Researcher: The target is an HTH marR-type domain-containing protein from Chloroflexota, and the chain shown may be only one domain of it. MarR-family proteins are typically DNA-binding regulators of transcription. The binder is a nanobody, a single antibody domain of 112 residues.

Target sequence: MLMGNISRLHATRADQSLEAIGLFRGQAILLMLLSHQDGLTHSEIAEKLEISPAAATKVIKRMEALHYLQRRPDPADERISRVFLEEESWTVIRQIKNAFQQIDQILLTDLSPDEKDMLIKLLNKVYANLLEQPAGPPEIQPDL

Starting nanobody: EVQLVESGGGLVQAGGSLRLSCVASGITLDGLDLAWYRQPPGNERDWVATIFYYFKFYADSVKGRFTVSRDNAKNTLYLQMNSLEPEDTATYYCWDGDNKIWGQGTLVTVSS

This is the structural model for those sequences.
Amino acid sequence: MLMGNISRLHATRADQSLEAIGLFRGQAILLMLLSHQDGLTHSEIAEKLEISPAAATKVIKRMEALHYLQRRPDPADERISRVFLEEESWTVIRQIKNAFQQIDQILLTDLSPDEKDMLIKLLNKVYANLLEQPAGPPEIQPDL
Amino acid sequence: EVQLVESGGGLVQAGGSLRLSCVASGITLDGLDLAWYRQPPGNERDWVATIFYYFKFYADSVKGRFTVSRDNAKNTLYLQMNSLEPEDTATYYCWDGDNKIWGQGTLVTVSS
């Protein structure tokens, strides 16, 4: 029960930090994806984010209206639209990374070096116990 | 001061497996935006996989075959590559997206 409550509190703090910079979780994840692979189609984005094509298009249009990304026609087939980051997005991408790093700092507040080391060791044991399930490791969904 | 060192490359037959390692020194990898890229001979660097907290993203060409992971105790980023194909032949680089640092690369050659 404690691990479940910690996970929910972590997610809540992450959402609060993203909202402070004007983003929802899905928008932040889209920007992180595009920071590594620009020029994706709506269908490729939907597949990589594991959301419906309609949901992907809605997020893309909203982010375009906020000037974080732009759509350009594919040079080989103008019926295909490809999605690119705007230059302004790199500042907010840094803010996303900073938000997650600050939450980690909060988690470790007032832990001594020995306590941090022990926590890591114990959490790795717990993680390994869960991986030994017959169905293999669980996939963590980004929309939490 | 900060260095990323890849290893685990080599020659492997199609259908085989390799595990690449990227060991960091001068910096802790925990919580960083980390990625693998590859550069096929005569081509530009292509993104392969990213790990950021509990999020993992993969290029379409490797999804289902490659797995990115991180061992914070060893300060090491991994790329497990299964079902290798000749098209996977490239120099593989680890990338620290927060500090903007590349590793030196490790060559993977997949023969038919």

What does the site look like, and how does the nanobody sit on it?

Modeller: The site is mostly helical. It has a greasy part, with Ile29, Met32, Leu33 and Phe100, and a charged and polar part, with His10, Arg25, His36, Glu44, Glu47, Lys48, Lys97 and Asp104. In the starting model, the binder's CDR1 residue Asp33 forms a salt bridge with target Lys97 and a hydrogen bond to His36. From CDR2, Phe52, Phe55 and Phe57 cover the greasy part, while Tyr53 reaches Phe100 and Asp104. In CDR3, Asp98 also pairs with Lys97. All of this, including every effect on binding discussed here, is predicted from modelled structures; none of it is measured. Residues are numbered sequentially along each chain, not by an antibody scheme.

Researcher: Start with CDR2. What does Tyr53Trp do?

Modeller: It is predicted to leave binding about the same, so the starting design remains the baseline. Tyr53 packs on target Phe100 and Asp104 and hydrogen-bonds to Asp104 and to the backbone of Phe100. Trp53 loses both hydrogen bonds but keeps the packing and extends it to Gln101. The larger aromatic surface probably offsets the lost polar contacts.

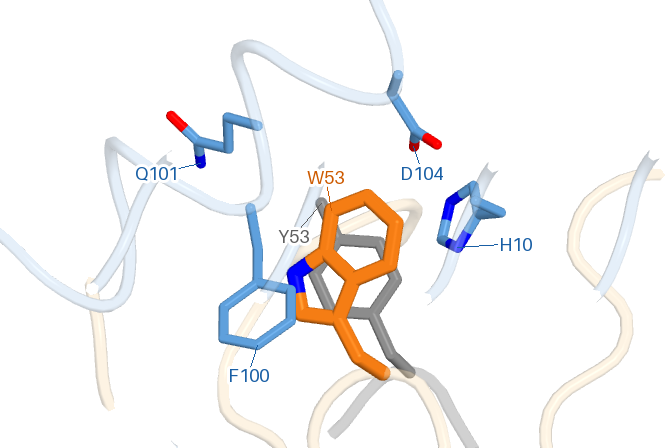
Tyr53Trp in close-up, with the old side chain in gray, the new one in orange and target residues His10, Phe100, Gln101 and Asp104 in blue. The close-ups each come from a single predicted structure, whose polar contacts are dashed; the text counts only contacts that most of the models share.

Researcher: The next step changes all three CDRs at once: Asp33Leu/Tyr58Gln/Asp98Arg. How does it fare?

Modeller: It is predicted to impair binding severely, and the baseline stays. The model no longer places the nanobody reliably, so there are no new contacts to read. In the baseline, Asp33 and Asp98 both form salt bridges with target Lys97, and Tyr58 uses its backbone to hydrogen-bond to Lys48. A likely reason is charge: Leu33 has none, and Arg98 carries the same sign as Lys97. The step cannot say which mutation matters most.

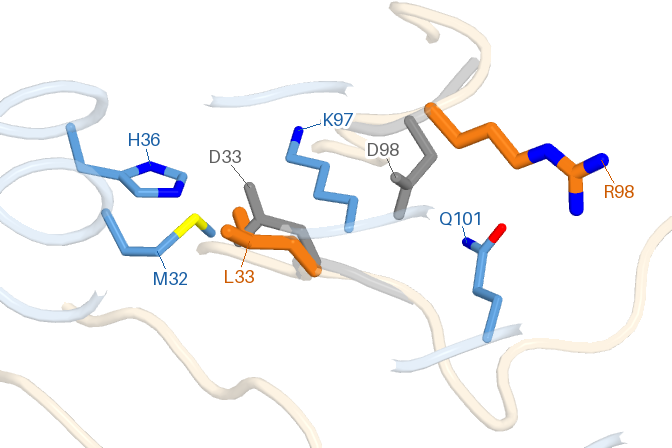
Asp33Leu and Asp98Arg, laid onto the earlier design's pose, near target residues Met32, His36, Lys97 and Gln101.

Researcher: And Tyr53Arg/Ala59Arg/Asp98Leu, two mutations in CDR2 and one in CDR3?

Modeller: This combination, too, is predicted to impair binding by a wide margin, so it is not carried forward. Again the binding pose becomes unreliable. The baseline has Tyr53 against Phe100 and Asp104, Ala59 just grazing Gln37 and Lys48, and Asp98 paired with Lys97. Losing the negative charge opposite Lys97 may contribute, but the three mutations arrive together and the blame cannot be divided.

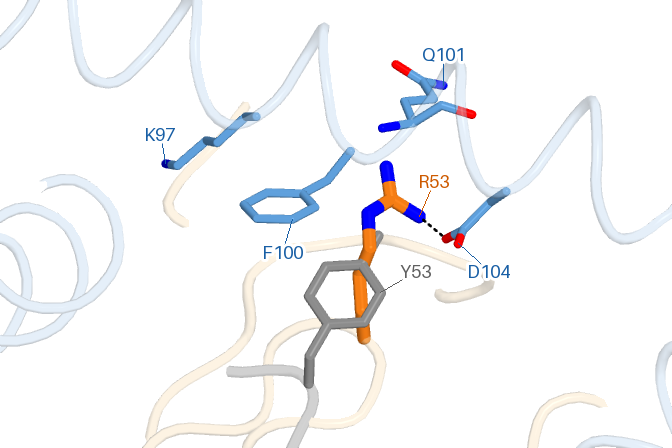
Tyr53Arg in close-up, with target residues Lys97, Phe100, Gln101 and Asp104.

Researcher: Lys56 is in CDR2 as well. What happens with Lys56Tyr?

Modeller: Lys56Tyr is predicted to improve binding, and it becomes part of the baseline. The contacts do not explain why: neither Lys56 nor Tyr56 holds a steady contact with the target. All that can be said is that a neutral aromatic residue scores as a better fit here than a positively charged one.

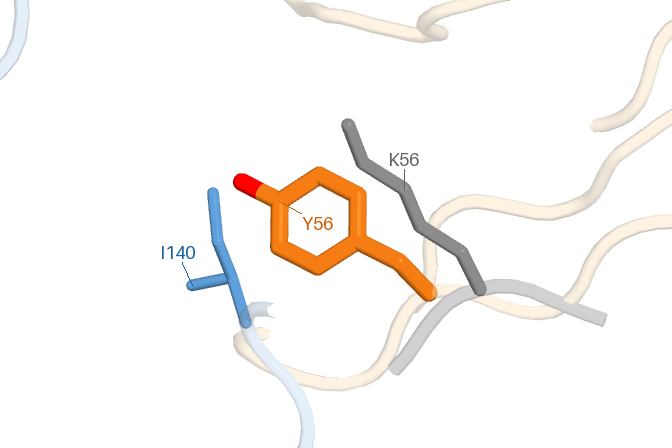
Lys56Tyr in close-up, with target residue Ile140.

Researcher: Does the hydroxyl of that tyrosine matter? Consider Tyr56Phe.

Modeller: Apparently not: binding is predicted to be essentially unchanged, and the baseline keeps Tyr56. Phe56 merely skims target Ile140 and Gln141, where Tyr56 has no lasting contact. With so little touching the target either way, a small change in polarity would be expected to count for little.

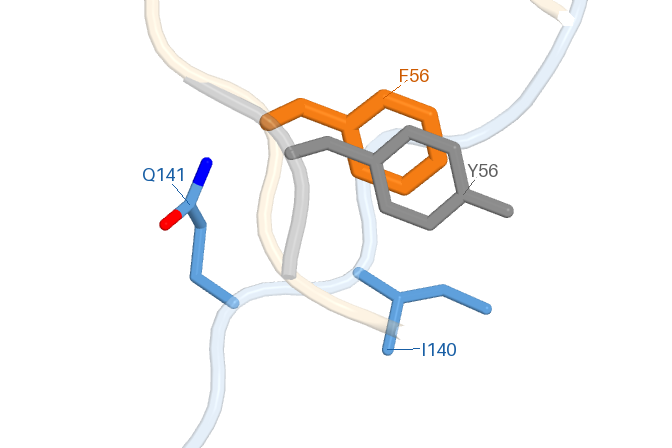
Tyr56Phe in close-up, with target residues Ile140 and Gln141.

Researcher: What about three CDR2 aromatics together, Tyr54Arg/Phe55Met/Phe57Leu?

Modeller: The trio is predicted to impair binding drastically, and the baseline is unchanged. There, Tyr54 packs on target His10, Phe55 on Ile29 and Phe100, and Phe57 on Ile29, Met32 and Leu33. With the mutations, no trustworthy pose emerges. Removing three aromatic rings from one face plausibly strips away too much packing, though the step does not show which loss is decisive.

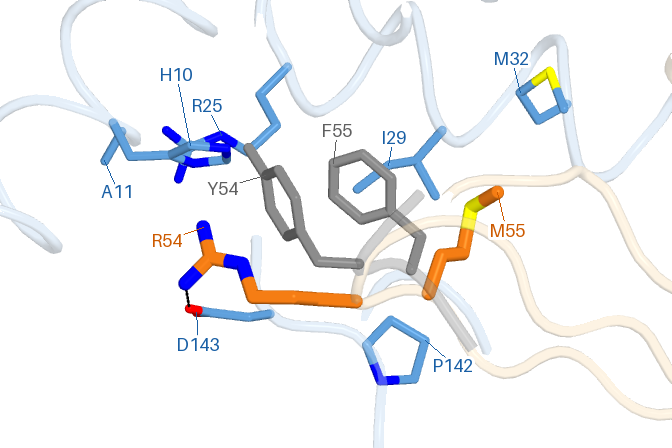
Tyr54Arg and Phe55Met in close-up, with target residues His10, Ala11, Arg25, Ile29, Met32, Pro142 and Asp143.

Researcher: Now position 54 by itself: Tyr54Lys?

Modeller: Tyr54Lys is predicted to impair binding, plainly though not drastically, so Tyr54 stays in the baseline. The packing on target His10 disappears, and Lys54 ends up close to Arg25, a residue of the same charge. Framework residue Tyr37 also loses its hydrogen bond to the backbone of His36. Repulsion from Arg25 is a reasonable explanation.

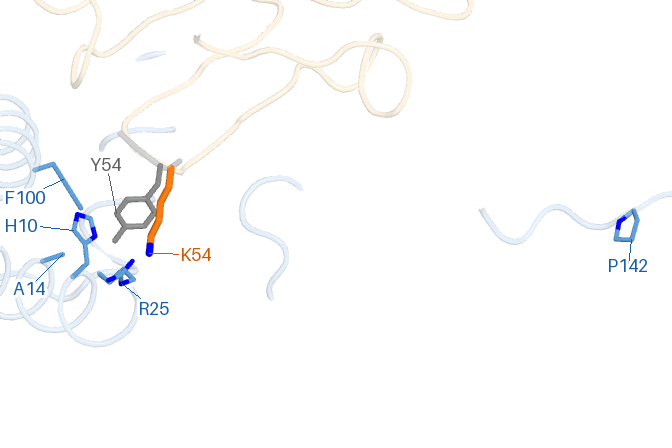
Tyr54Lys in close-up, with target residues His10, Ala14, Arg25, Phe100 and Pro142.

Researcher: Next comes Asp33Ser/Tyr56Phe/Gly97Asp, one mutation per CDR. It removes one acid and adds another. Does that balance?

Modeller: Not in the prediction: binding is expected to be much weaker, and the baseline stands. Asp33 pairs with target Lys97, packs on Met32 and His36, and hydrogen-bonds to His36, while Gly97 only brushes Lys97. The model finds no dependable pose for the triple mutant. Tyr56Phe alone is neutral on this same baseline, so suspicion falls on Ser33, Asp97 or the two together. Ser33 lacks the charge that pairs with Lys97, and Asp97 evidently does not make up for it.

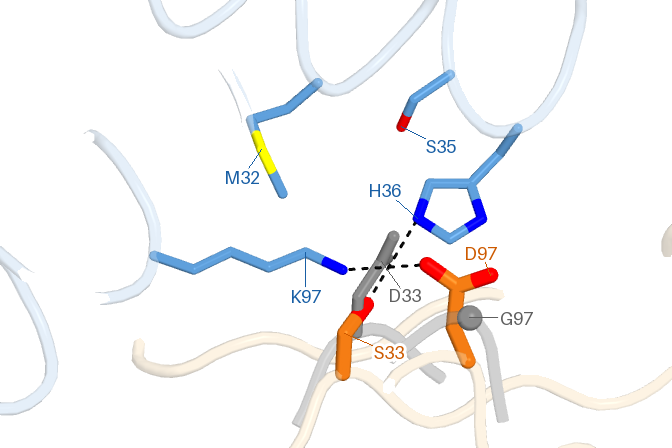
Asp33Ser and Gly97Asp in close-up, with target residues Met32, Ser35, His36 and Lys97.

Researcher: Turn to the greasy part of the site. What does Phe52Leu do?

Modeller: This single CDR2 mutation is predicted to impair binding severely, and Phe52 is retained. Phe52 packs on target Met32, Lys97 and Phe100; with Leu52 the predicted pose falls apart. Leucine is still greasy but smaller and without a ring, so it probably fills this spot poorly.

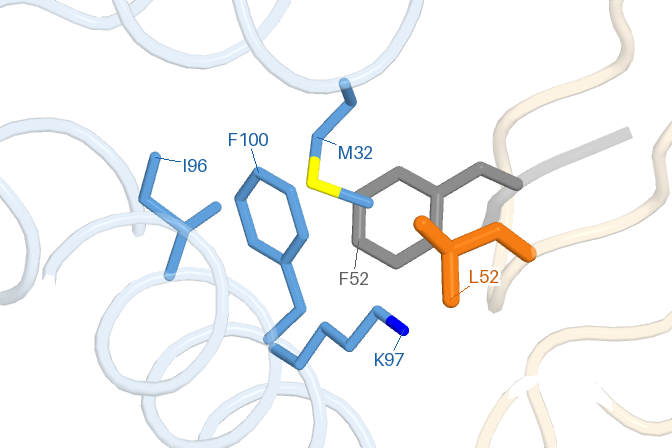
Phe52Leu in close-up, with target residues Met32, Ile96, Lys97 and Phe100.

Researcher: How about Asp33Gln/Thr50Ser/Phe57Met, with one mutation in CDR1 and two in CDR2?

Modeller: Binding is predicted to suffer badly, and nothing is carried forward. The baseline has Asp33 on Lys97 and His36, Thr50 packing on and hydrogen-bonding to His36, and Phe57 on Ile29, Met32 and Leu33. None of these contacts can be traced with confidence in the mutant. Gln33 is polar but uncharged, so it cannot replace the salt bridge with Lys97; that may be part of the cause, but the mutations are not separated.

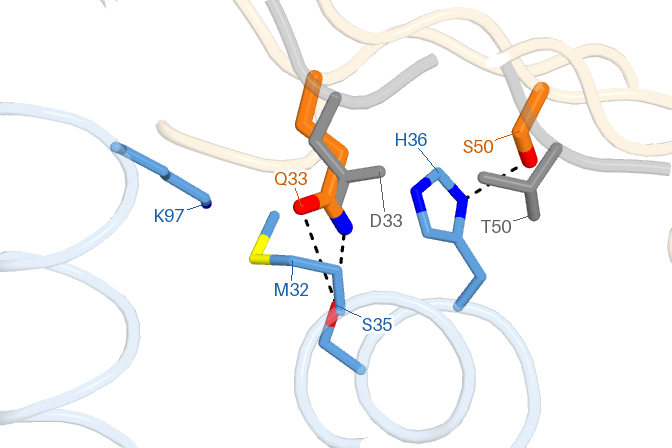
Asp33Gln and Thr50Ser in close-up, with target residues Met32, Ser35, His36 and Lys97.

Researcher: Phe55Tyr adds just a hydroxyl. Does it register?

Modeller: Strongly: Phe55Tyr is predicted to improve binding by a large margin, and it joins the baseline. Tyr55 packs on the same target residues as Phe55, Ile29 and Phe100. Elsewhere, Phe57 gains packing on Leu49, while Asp98 loses its salt bridge with Lys97. These mixed changes do not account for so large a gain.

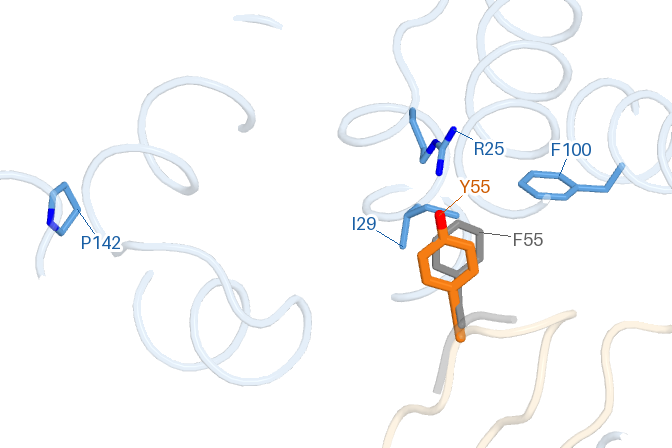
Phe55Tyr in close-up, with target residues Arg25, Ile29, Phe100 and Pro142.

Researcher: Back to position 52, with a branched side chain: Phe52Ile?

Modeller: Phe52Ile is predicted to impair binding severely, so the baseline keeps Phe52. The ring's packing on Met32, Lys97 and Phe100 has no reliable replacement. As with leucine, greasiness alone seems insufficient; the size and aromatic character of phenylalanine appear to matter.

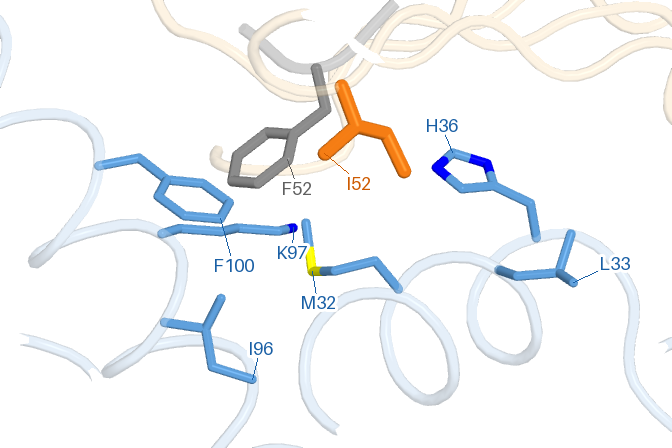
Phe52Ile in close-up, with target residues Met32, Leu33, His36, Ile96, Lys97 and Phe100.

Researcher: Then Leu29Ser/Leu32Ile/Tyr54Ser, two mutations in CDR1 and one in CDR2?

Modeller: Together they are predicted to improve binding, and all three enter the baseline. Position 29 has no steady target contact before or after. Leu32 only grazes Gln101, whereas Ile32 packs on Lys97 and Gln101. Ser54 gives up Tyr54's packing on His10, but Tyr53 now packs on and hydrogen-bonds to His10, losing its bond to the backbone of Phe100. Asp33 no longer packs on Met32 or His36. The new contacts of Ile32 and Tyr53 may outweigh the losses, but no single mutation can claim the gain.

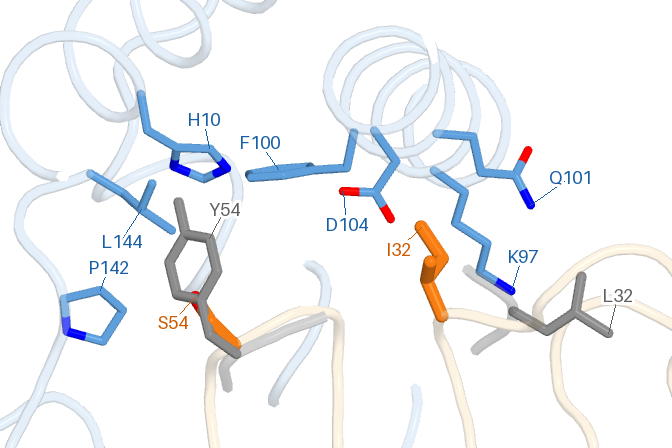
Leu32Ile and Tyr54Ser in close-up, with target residues His10, Lys97, Phe100, Gln101, Asp104, Pro142 and Leu144.

Researcher: What follows from Phe52His/Tyr53Ser/Ser54Gly, three neighbours in CDR2?

Modeller: A severe predicted loss of binding, so the baseline holds. In it, Phe52 packs on Ile29, Met32, Ile96 and Phe100, and Tyr53 contacts His10, Phe100 and Asp104; Ser54 touches nothing steadily. The mutant has no believable pose. His52 is more polar than phenylalanine and Ser53 has no ring, so lost aromatic packing is a fair inference, with the shares unknown.

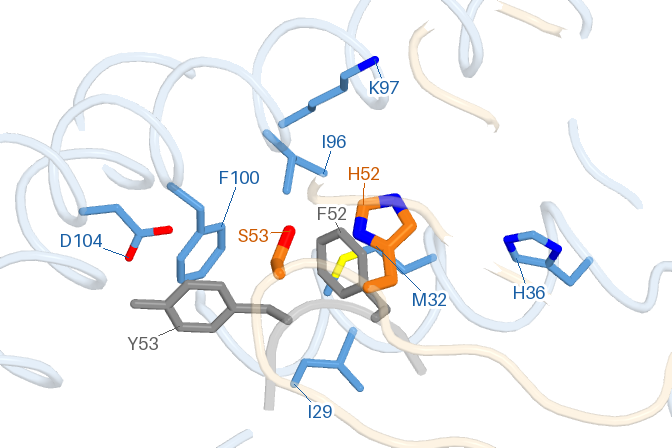
Phe52His and Tyr53Ser in close-up, with target residues Ile29, Met32, His36, Ile96, Lys97, Phe100 and Asp104.

Researcher: And Phe52Asn alone?

Modeller: Phe52Asn is predicted to impair binding severely, and it is not kept. Asparagine is small and polar, a poor match for a spot lined by Ile29, Met32, Ile96 and Phe100, and the modelled complex loses its defined pose.

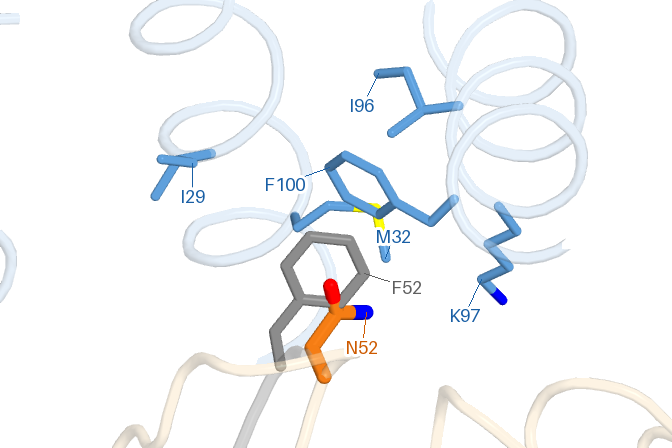
Phe52Asn in close-up, with target residues Ile29, Met32, Ile96, Lys97 and Phe100.

Researcher: Which design stands at the end?

Modeller: The baseline carrying Leu29Ser, Leu32Ile, Tyr54Ser, Phe55Tyr and Lys56Tyr is the best overall, with predicted binding far better than the start.

Final nanobody: EVQLVESGGGLVQAGGSLRLSCVASGITSDGIDLAWYRQPPGNERDWVATIFYSYYFYADSVKGRFTVSRDNAKNTLYLQMNSLEPEDTATYYCWDGDNKIWGQGTLVTVSS

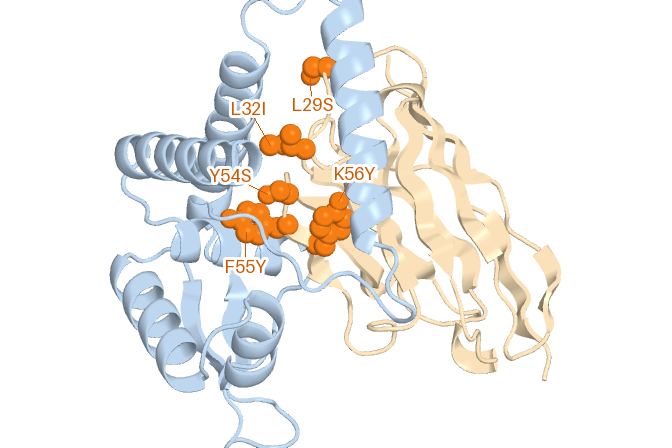
The whole final complex, with the target in pale blue, the nanobody in pale orange and the side chains that differ from the start as orange spheres.

Researcher: So what does this target want from a binder?

Modeller: The predictions favor a large, greasy aromatic at position 52, set among Ile29, Met32, Ile96 and Phe100. This is the firmest lesson, since leucine, isoleucine and asparagine each fail there alone. Position 55 favors tyrosine over phenylalanine, for reasons the contacts leave open. Position 56 favors tyrosine or phenylalanine over lysine.

Position 33 appears to need a negative charge facing Lys97 and His36: leucine, serine and glutamine all appear in failed steps, though always with other mutations. Asp98 is less certain, because its salt bridge vanishes from the baseline when Tyr55 arrives, yet predicted binding improves. At 53, tyrosine serves well and tryptophan matches it in the starting design; arginine and serine appear only in failed combinations. Keeping Phe57 and Thr50 is prudent on similar, unseparated evidence.

At 54, lysine near Arg25 is best avoided, while a small neutral serine is acceptable alongside Ile32 and Ser29. Tyr37, Trp47 and Asp60 also contact the target in the final model, but no step tests them. Whether any of these designs binds in reality remains unknown.